Biochemist: The target is the Antitoxin Xre/MbcA/ParS-like toxin-binding domain-containing protein from Pseudomonadota, and the binder is a nanobody. Residue numbers simply run in sequence along each chain as shown.
Target sequence: MTTEIDFTRRLASVTAQAIDTLGSREDAERWLASAAIGLDRYRPIDLLQTSEGTELVKTLLTRMDYGVYA
Starting nanobody: QVQLVESGGGLVQAGGSLRLSCAASGRTLSDYVVGWFRQAPGKERESVAAINWRTGKTHYADSVKGRFTISRDNSKNTVYLQMNSLKPEDTAVYYCAALDLFRVNRPLDYPYWGQGTQVTVSS

Co-folded model of the target and the binder:
């Protein structure tokens, strides 16, 4: 279904960004699957079902990488 | 808890150089991004440079690219900001801050900040 293709594409993009920020695939995948207080306790992976949720996760990763407010 | 102490500020003539240090205690910085920020009188605090301790990647504000270099010394748990070709516009109080990569949540895990070090660049 189109939604599964969209999710798979978002997951690939966000996983690549998370690896770049956290330094390993193992840490990135664990981070994606763990509830994040900065995301109102949602798991990052659960937010990738929508474009809006995906932007929140990407923005958080970017802020983390620049050392600015999360 | 991480505690940060900045040092190395001072008065310098335009075109000169300074090296700032940010010494951390309490925890190693291995899971942190450490950033340098500055605030001039009457202006908002702005990001200058950052280094991701886990990856070694660096980022710089456009206004300082090519003039400032952020670096680290793992053995001393310390981050440096080498500032070259200084301009009067670089005059500010400089702060370092540390953000825990695995506990990024502003309401519960605020970034830790140092007390600041003054840099004054005379024309």
């Amino acid at each position: 279904m189109t939604t599964e293709i969209d999710f798979t594409r978002r997951l690939a993009s966000v996983t690549a960004q998370a690896i770049d920020t956290l330094g390993s695939r193992e840490d990135a995948e664990r981070w994606l699957a763990s509830a994040a207080i900065g995301l109102d306790r949602y798991r990052p992976i659960d937010l990738l079902q929508t474009s809006e949720g995906t932007e929140l996760v990407k923005t958080l990763l970017t802020r983390m990488d620049y050392g600015v407010y999360a | 808890q991480v505690q940060l102490v900045e040092s190395g500020g001072g008065l310098v003539q335009a075109g000169g150089s300074l090296r700032l240090s940010c010494a951390a205690s309490g925890r190693t910085l291995s899971d942190y991004v450490v950033g340098w920020f500055r605030q001039a009188p009457g202006k908002e605090r702005e990001s200058v440079a950052a280094i991701n301790w886990r990856t070694g990647k660096t980022h710089y504000a456009d206004s300082v690219k090519g003039r400032f270099t952020i670096s680290r010394d793992n053995s001393k748990n310390t981050v440096y900001l080498q500032m070259n070709s200084l301009k009067p516009e670089d005059t500010a109080v400089y702060y370092c801050a540390a953000l825990d990569l695995f506990r990024v949540n502003r309401p519960l895990d605020y970034p830790y900040w140092g007390q600041g070090t003054q840099v004054t660049v005379s024309s």
Every structure and every binding effect here is a computational prediction; no laboratory measurement is involved. The first variant carries two mutations to alanine in the starting nanobody: K57A in CDR2 and N105A in CDR3. How does it fare?

Structural biologist: Computed binding goes down, so the starting nanobody remains the best design so far. Neither the start nor this variant settles into a pose the modelling can trust, so there are no dependable contacts at Lys57 or Asn105 to compare. Alanine removes a positive charge at 57 and a polar amide at 105, but the structures cannot say which loss matters, or whether both do.

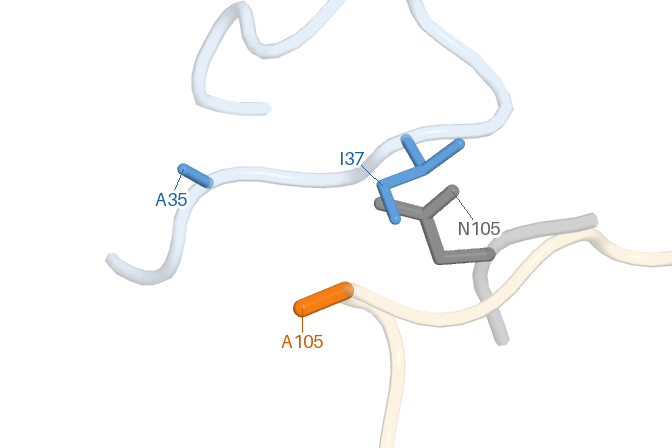
Close-up of N105A, with the old side chain gray, the new one orange and the target's Ala35 and Ile37 blue, the old binder being laid onto the new pose. Only one of the repeated predictions is pictured each time, with dashes for its possible hydrogen bonds; the description keeps to bonds found in a majority of the models.

Biochemist: Back on the starting nanobody, the next variant pairs T55A in CDR2 with F102L in CDR3. One mutation removes a hydroxyl, and the other swaps an aromatic ring for a smaller, aliphatic side chain. Does the nanobody accept them?

Structural biologist: The pair is predicted to be deleterious, and neither mutation is kept. Again there is no reliable pose before or after, so the contacts leave the drop unexplained. Losing the ring at 102 could plausibly hurt, but T55A comes along with it and the two effects cannot be separated.

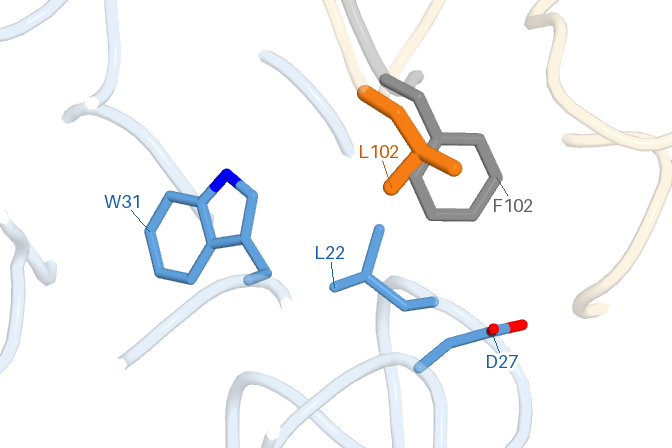
Close-up of F102L, with the target's Leu22, Asp27 and Trp31 drawn.

Biochemist: Now two neighbors in CDR3 change together, still on the starting nanobody: P107E and L108G. Proline gives way to a negatively charged side chain, and leucine to no side chain at all. What happens?

Structural biologist: This variant is predicted to bind more tightly, and it becomes the best design so far. The modelling now finds a usable pose, in which the binder's Glu107 lightly touches the target's Arg63, while Gly108 grazes Arg63 and Gly67. Glutamate and arginine carry opposite charges, which may help, although no salt bridge appears between them. These are thin contacts for a clear gain, and the two mutations are not separated, so the credit stays shared.

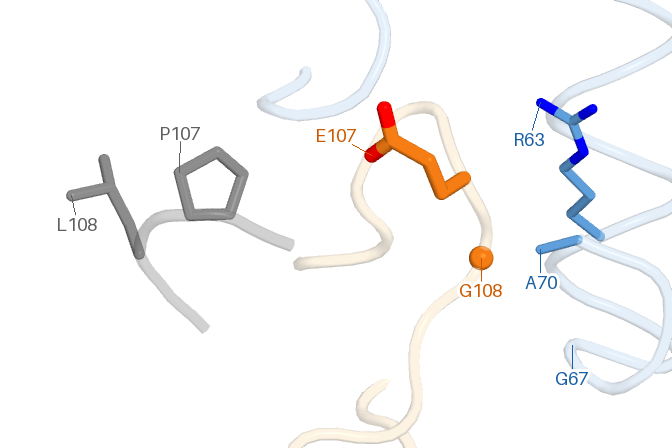
Close-up of P107E and L108G, with the target's Arg63, Gly67 and Ala70 drawn and the old binder laid onto the new pose.

Biochemist: With Glu107 and Gly108 carried forward, the next variant adds R54T in CDR2 and L99I in CDR3. In the current pose, Arg54 forms a salt bridge with the target's Asp27 and its side chain hydrogen-bonds to the backbone of Leu22. Leu99 only brushes Arg63 and Gly67. Can threonine and isoleucine stand in?

Structural biologist: The predicted effect is negative, and both mutations are dropped. The trustworthy pose disappears, so no new contacts can be read at either position. Threonine is short and uncharged, so it cannot form the ionic contact with Asp27, which is a likely part of the problem. L99I changes at the same time, however, and its share is unknown.

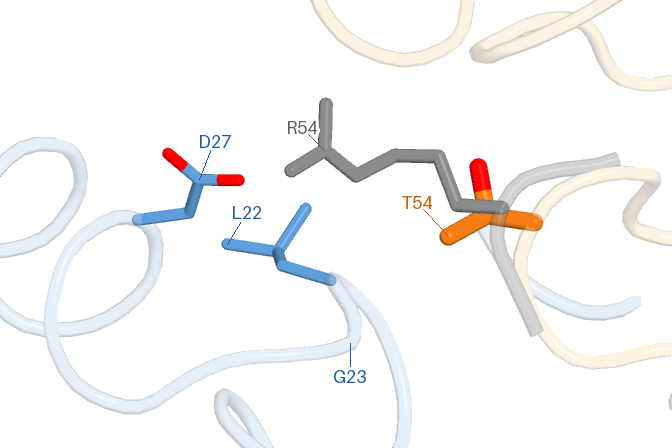
Close-up of R54T, with the target's Leu22, Gly23 and Asp27 drawn.

Biochemist: Next, A50G in CDR2 and L101M in CDR3, on the design with Glu107 and Gly108. Ala50 makes a faint contact with the target's Tyr66, and Leu101 packs against Met64. Does the combination help or harm?

Structural biologist: Computed binding goes up, and both mutations are carried forward. The contacts do not account for it: Gly50 has no lasting contact with the target, Met101 packs against Met64 just as leucine did, and the binder's Lys57 no longer packs against Asp65. Methionine is more flexible than leucine and may fit more easily beside another methionine, but that is only an inference, and this variant alone cannot divide the credit.

Biochemist: The best design so far now has Gly50, Met101, Glu107 and Gly108. Onto it go two CDR3 mutations, F102Y and R103L. Phe102 packs against the target's Leu22 and Trp31, and Arg103 against Ile37. Tyrosine keeps the ring, while leucine gives up the charge. Is that tolerated?

Structural biologist: No, the pair is predicted to be damaging and is not kept. Tyr102 still packs against Leu22 and Trp31, while Leu103 has only a light touch on Ile37. Other parts of the interface move too: Arg106 gains a salt bridge with the target's Asp40, but Val33 leaves Asp65, Gly108 loses a backbone-to-backbone hydrogen bond with Val68, and Tyr110 loses its hydrogen bond to the backbone of Tyr66. Those losses may outweigh the new salt bridge, though neither mutation can be blamed alone.

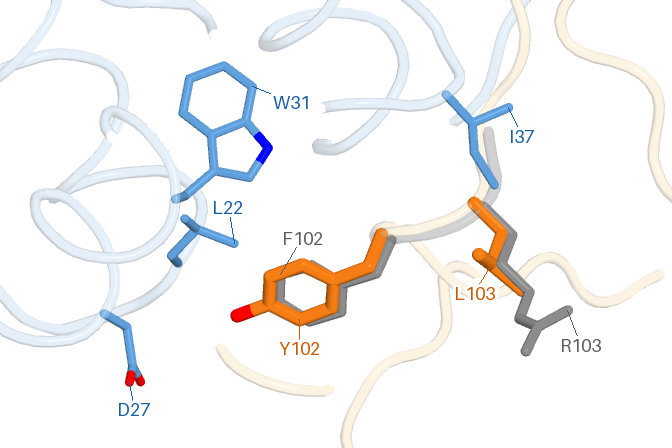
Close-up of F102Y and R103L, with the target's Leu22, Asp27, Trp31 and Ile37 drawn.

Biochemist: The next variant restores alanine in CDR2 with G50A and enlarges an aromatic residue in CDR3 with Y110W. Tyr110 currently packs against the target's Gly67, and its side chain hydrogen-bonds to the backbone of Tyr66. What do the predictions say?

Structural biologist: The predicted effect is positive, and Ala50 and Trp110 both go forward. Ala50 now packs against Tyr66, where glycine had no side chain to offer. Trp110 packs against Tyr66 and Gly67 and hydrogen-bonds to the backbone of Gly67. Phe102 also reaches Met64, and Arg106 pairs with Asp40, although Gly108 loses its backbone hydrogen bond with Val68. The added nonpolar contact is a reasonable explanation, but which mutation supplies the gain is still open.

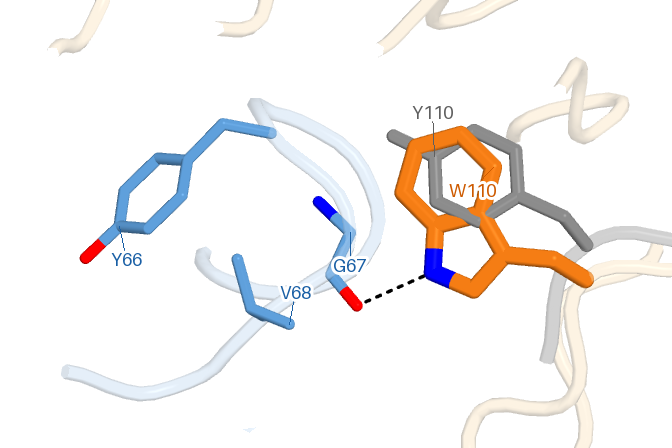
Close-up of Y110W, with the target's Tyr66, Gly67 and Val68 drawn.

Biochemist: Here is a single mutation, R54K, on the design with Ala50 and Trp110. Both side chains are long and positively charged. Does lysine do arginine's job against Asp27 and Leu22?

Structural biologist: Not according to the model: the variant is predicted to bind more weakly, and Arg54 stays. Lys54 packs against Leu22 but has neither the salt bridge with Asp27 nor the hydrogen bond to Leu22's backbone. Trp110 also stops packing against Tyr66. Lysine has fewer hydrogen-bonding groups than arginine, which probably makes it harder to serve both partners.

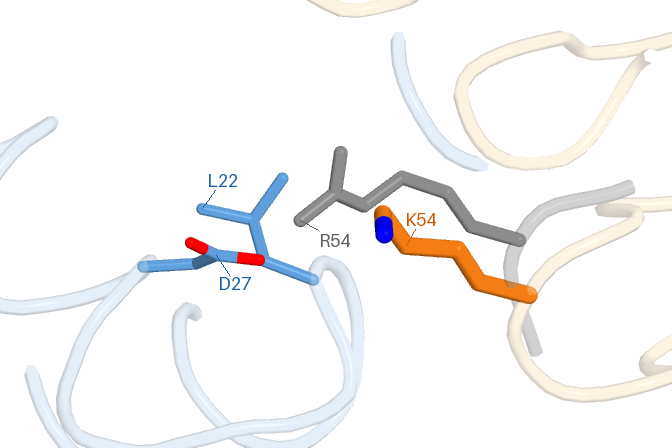
Close-up of R54K, with the target's Leu22 and Asp27 drawn.

Biochemist: Then W110Y, alone, returns tyrosine to position 110 while Ala50 and Met101 remain. Is the larger tryptophan worth keeping?

Structural biologist: Computed binding goes up with tyrosine, so W110Y is carried forward. Tyr110 hydrogen-bonds to the backbone of Tyr66 and packs against Gly67 and Val68. Ser47 and His59 now pack against the target's Tyr69, and the Arg106 side chain hydrogen-bonds to the backbone of Gly38. In exchange, Val104 gives up a backbone hydrogen bond with Gly38 and its packing against Leu60. Tyrosine's smaller ring and hydroxyl may simply suit this site better.

Biochemist: Does that settle any of the earlier paired mutations?

Structural biologist: It settles two. This design differs from the earlier one with Gly50 and Tyr110 only by alanine at 50, and it ranks higher, so alanine is predicted to be better than glycine there. It also differs from the design that first gained Glu107 and Gly108 only by L101M, so methionine is predicted to be advantageous over leucine at 101.

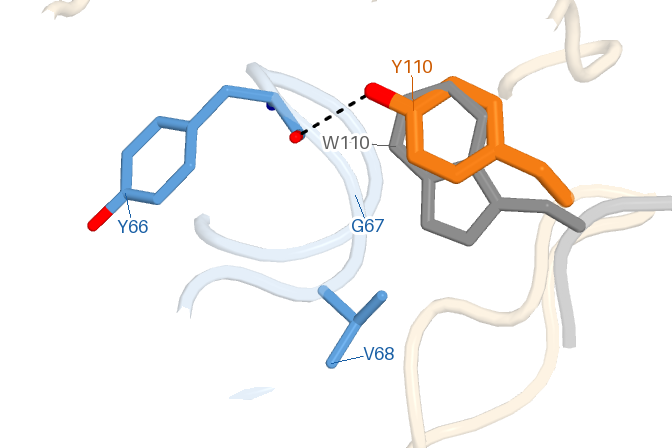
Close-up of W110Y, with the target's Tyr66, Gly67 and Val68 drawn.

Biochemist: From this new best design, D109E lengthens an acidic side chain in CDR3 by one carbon and keeps its charge. Asp109 has no lasting contact with the target. Does the extra length matter?

Structural biologist: It is predicted to be deleterious, and Asp109 is retained. Glu109 just grazes the target's Val68, and His59 no longer packs against Tyr69. A charged group offers little to a nonpolar valine, which may be part of the cost, but such small changes in contact explain the result only loosely.

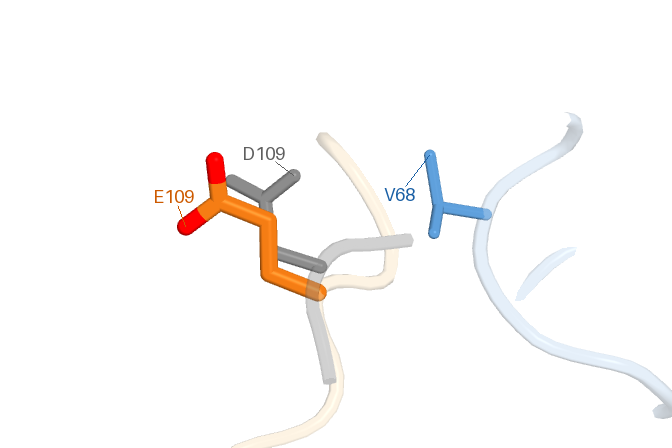
Close-up of D109E, with the target's Val68 drawn.

Biochemist: Two arginines change next: R54K in CDR2 and R106E in CDR3. Arg106 packs against the target's Leu56, its side chain hydrogen-bonds to the backbone of Gly38, and its own backbone hydrogen-bonds to Arg63. Arg54 has its contacts with Asp27 and Leu22. What does the double change do?

Structural biologist: Computed binding goes down by a large margin, and both arginines stay. Lys54 keeps only its packing against Leu22, and Glu106 only packs against Gly38. Val104 regains its backbone bond with Gly38 and its packing against Leu60, while His59 loses Tyr69. Reversing the charge at 106 puts a negative side chain in a region that includes the target's Asp40, which may be unfavorable, but this variant does not isolate that effect.

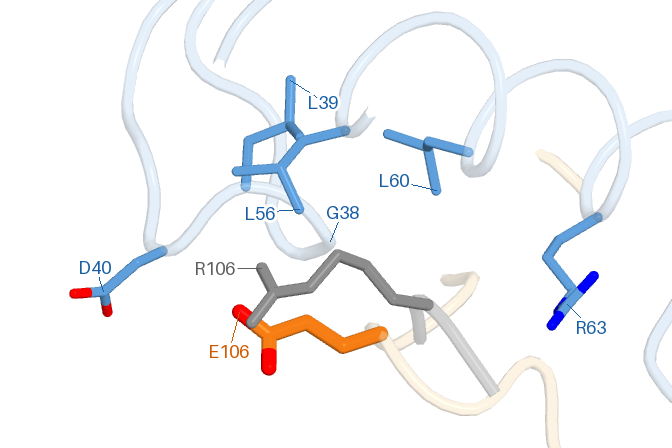
Close-up of R106E, with the target's Gly38, Leu39, Asp40, Leu56, Leu60 and Arg63 drawn.

Biochemist: R54K can also be tested by itself in this same best design, where position 110 is tyrosine. Is it any easier to accept here?

Structural biologist: It is predicted to be strongly damaging, and it is rejected. This time Lys54 does keep the salt bridge with Asp27 and the packing against Leu22. What it lacks is the hydrogen bond to Leu22's backbone, so the ionic contact alone does not appear to be enough. Phe102 also loses Met64, and Arg106 loses its side-chain hydrogen bond to Gly38, while Val104 picks up contacts with Gly38 and Leu60.

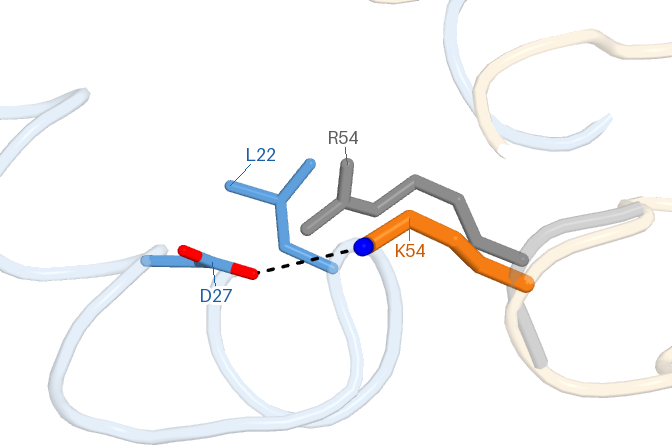
Close-up of R54K in the design with Tyr110, with the target's Leu22 and Asp27 drawn.

Biochemist: The next pair is M101L, which restores the original leucine, with D109E. Met101 packs against the target's Met64. How does the model rate the two together?

Structural biologist: This variant is predicted to bind much more weakly, and neither mutation is adopted. Leu101 still packs against Met64, and Glu109 finds no lasting contact. The visible losses are elsewhere: Phe102 leaves Trp31 and Met64, and His59 leaves Tyr69, despite new contacts from Phe37 and Val104. The direction agrees with the earlier comparisons favoring Met101 and Asp109, and the weaker Phe102 packing is a plausible contributor.

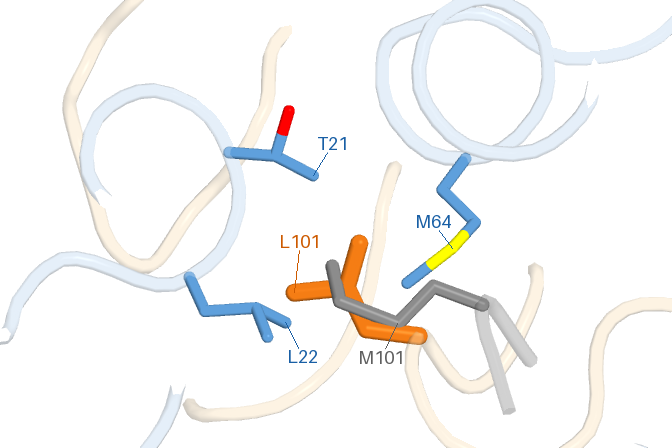
Close-up of M101L, with the target's Thr21, Leu22 and Met64 drawn.

Biochemist: Now R106E is paired with D109E, leaving Arg54 untouched. What becomes of the contacts around Gly38 and Leu56?

Structural biologist: The predicted effect is strongly negative, and the best design so far is unchanged. Glu106 keeps the backbone hydrogen bond to Arg63, which does not depend on the side chain, but the side-chain bond to Gly38 and the packing against Leu56 are gone. Glu109 only skims Val68. D109E alone causes a smaller drop, so R106E probably adds to the damage, though it is never seen by itself.

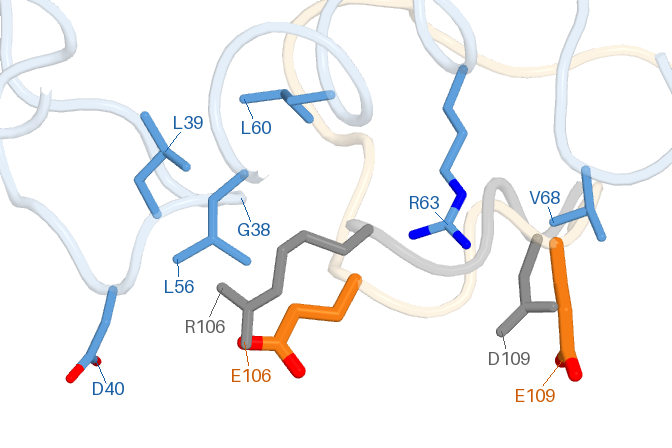
Close-up of R106E and D109E, with the target's Gly38, Leu39, Asp40, Leu56, Leu60, Arg63 and Val68 drawn.

Biochemist: And R54K together with D109E? Each keeps the sign of the charge it replaces.

Structural biologist: Computed binding falls sharply, so neither is taken up. Lys54 packs against Leu22 without the salt bridge or the backbone hydrogen bond, and Glu109 lightly meets Val68 and Ala70. Phe102 loses Met64, His59 loses Tyr69, and Arg106 loses its hydrogen bond to Gly38. Keeping the charge is evidently not sufficient in the model, and the missing arginine contacts are a likely reason.

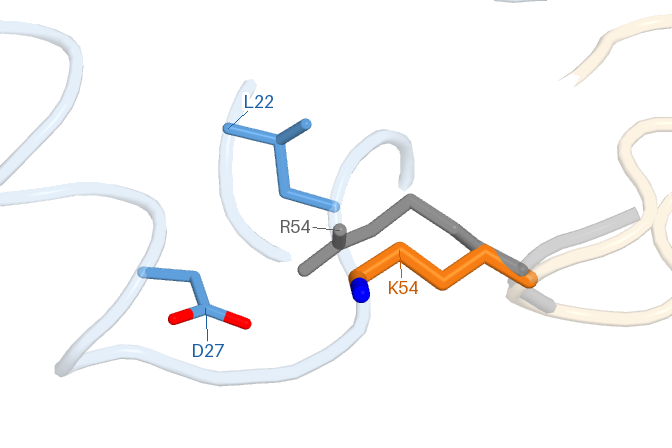
Close-up of R54K in the variant that also carries D109E, with the target's Leu22 and Asp27 drawn.

Biochemist: V104T is a subtle single mutation in CDR3, since valine and threonine are similar in size. Val104 packs against the target's Arg63 and Met64. Does a hydroxyl in place of a methyl group make a difference?

Structural biologist: A large one: V104T is predicted to be highly deleterious, and valine stays. Thr104 only lightly touches Ile37. Ser47 and His59 both lose Tyr69, and Phe102 loses Met64, while Met101 gains Leu22. Because size barely changes, the added polarity is the likeliest cause.

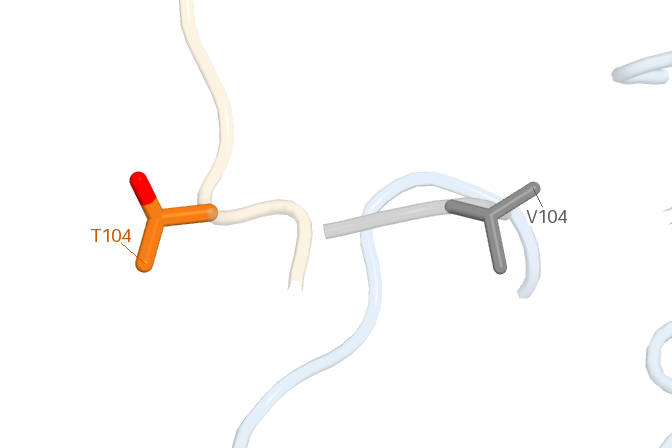
Close-up of V104T, with the old binder laid onto the new pose and no target residue close enough to be drawn.

Biochemist: Two larger substitutions in CDR3 follow: R103W and Y110M. Arg103 packs against the target's Ile37, and Tyr110 has its hydrogen bond to Tyr66's backbone and its packing against Gly67 and Val68. Could tryptophan and methionine supply more nonpolar contact?

Structural biologist: The combination is predicted to be severely damaging, and it goes no further. The model no longer gives a dependable pose, so the new side chains have no contacts that can be interpreted. Methionine lacks the hydroxyl that lets tyrosine hydrogen-bond, which may matter, but the effect of R103W cannot be separated from it.

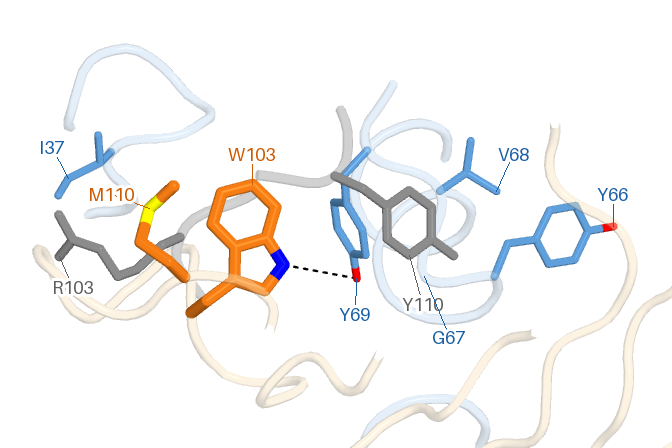
Close-up of R103W and Y110M, with the target's Ile37, Tyr66, Gly67, Val68 and Tyr69 drawn.

Biochemist: Next come K57H in CDR2 and N105Y in CDR3. Lys57 packs against the target's Asp65 and forms a salt bridge with it, while Asn105 makes only slight contact with Gly38, Leu60 and Arg63. Are the aromatic replacements an advantage?

Structural biologist: They are not: the variant is predicted to bind far more weakly, and both original residues stay. The new side chains do make contacts. His57 packs against Asp20 and Asp65 and hydrogen-bonds to Asp65, and Tyr105 packs against Leu60 and Met64. But the whole pose shifts, Val33 leaves Tyr66, and Ser47 and His59 leave Tyr69. Local gains may come at the expense of the wider fit, and the two mutations remain unresolved.

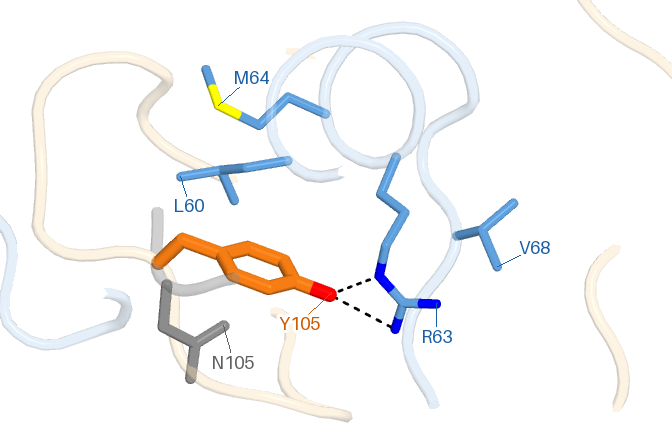
Close-up of N105Y, with the target's Leu60, Arg63, Met64 and Val68 drawn and the old binder laid onto the new pose.

Biochemist: Finally for position 54, R54H on its own. Histidine can hydrogen-bond, but it is shorter than arginine and often uncharged. Is that enough?

Structural biologist: No, the predicted effect is strongly negative, and Arg54 is kept. His54 retains the hydrogen bond to Leu22's backbone and the packing against Leu22, but it has no salt bridge with Asp27. Phe102 also loses Trp31, although Glu107's backbone gains a hydrogen bond to Arg63. This complements the lysine result: one replacement can keep the salt bridge and another the backbone bond, but neither does both.

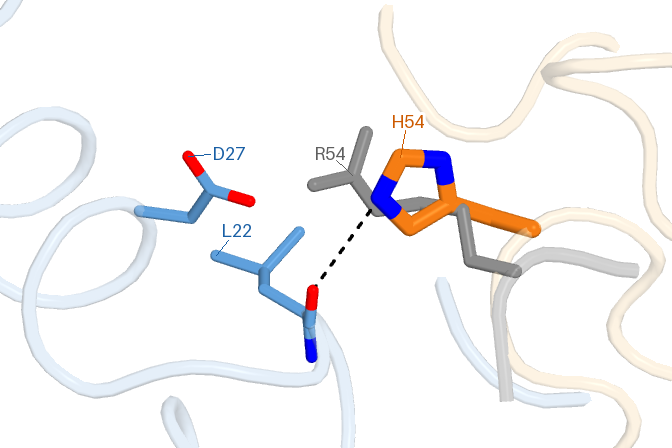
Close-up of R54H, with the target's Leu22 and Asp27 drawn.

Biochemist: Which design stands as the overall best?

Structural biologist: It is the one reached with W110Y. Compared with the starting nanobody, it carries L101M, P107E and L108G, with the original alanine at 50 and tyrosine at 110. It is predicted to bind far more tightly than the start, with moderate confidence in the modelled interface.
Final nanobody: QVQLVESGGGLVQAGGSLRLSCAASGRTLSDYVVGWFRQAPGKERESVAAINWRTGKTHYADSVKGRFTISRDNSKNTVYLQMNSLKPEDTAVYYCAALDMFRVNREGDYPYWGQGTQVTVSS

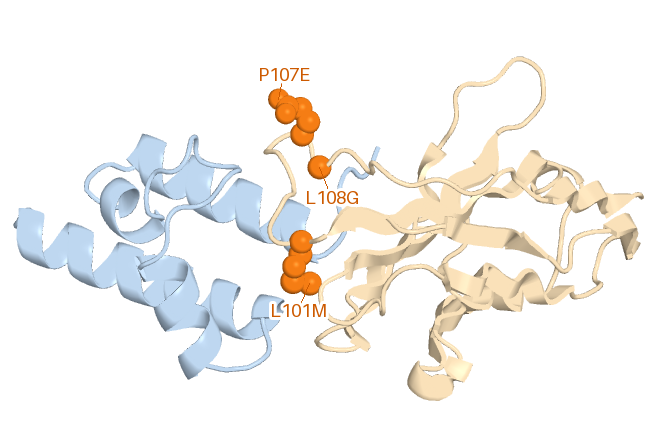
The whole final complex, with the target pale blue, the binder pale orange and the side chains that differ from the start shown as orange spheres.

Biochemist: What, then, does this target want from a binder?

Structural biologist: Above all, the predictions favor arginine at 54, where it can both pair with Asp27 and hydrogen-bond to the backbone of Leu22. Lysine and histidine each fail there as single mutations, so charge alone or hydrogen bonding alone is a poor substitute. Nearby, Lys57 pairs with Asp65, and it looks sensible to keep it, but it only ever changes along with Asn105. Asn52 hydrogen-bonds to Asp65 and to the backbone of Thr21, though no variant tests it.

Biochemist: And the nonpolar part of the surface?

Structural biologist: The predictions favor valine at 104, beside Arg63 and Met64, and a polar threonine there should be avoided. They favor methionine over leucine at 101, against Met64, and a small alanine over glycine at 50, against Tyr66. Phe102 packs against Leu22, Trp31 and Met64, so an aromatic ring looks suitable, but its replacements always arrive with another mutation. At 110, tyrosine is preferred to tryptophan, as it combines packing against Gly67 and Val68 with a hydrogen bond to Tyr66's backbone.

Biochemist: Which lessons are less certain?

Structural biologist: Arg106 probably needs its positive, hydrogen-bonding side chain near Gly38 and Leu56, but R106E is only seen in pairs. Arg103, near Ile37, is equally unresolved. Glu107 and Gly108 are worth keeping together, since they enter as a pair and are never separated; Gly108 also forms a backbone hydrogen bond with Val68. Aspartate is favored over glutamate at 109, even without a clear contact to explain it. More generally, a new contact does not guarantee a better prediction: several weaker variants gain contacts through Val104 while losing others elsewhere. The safest course is to preserve the whole network and change one position at a time.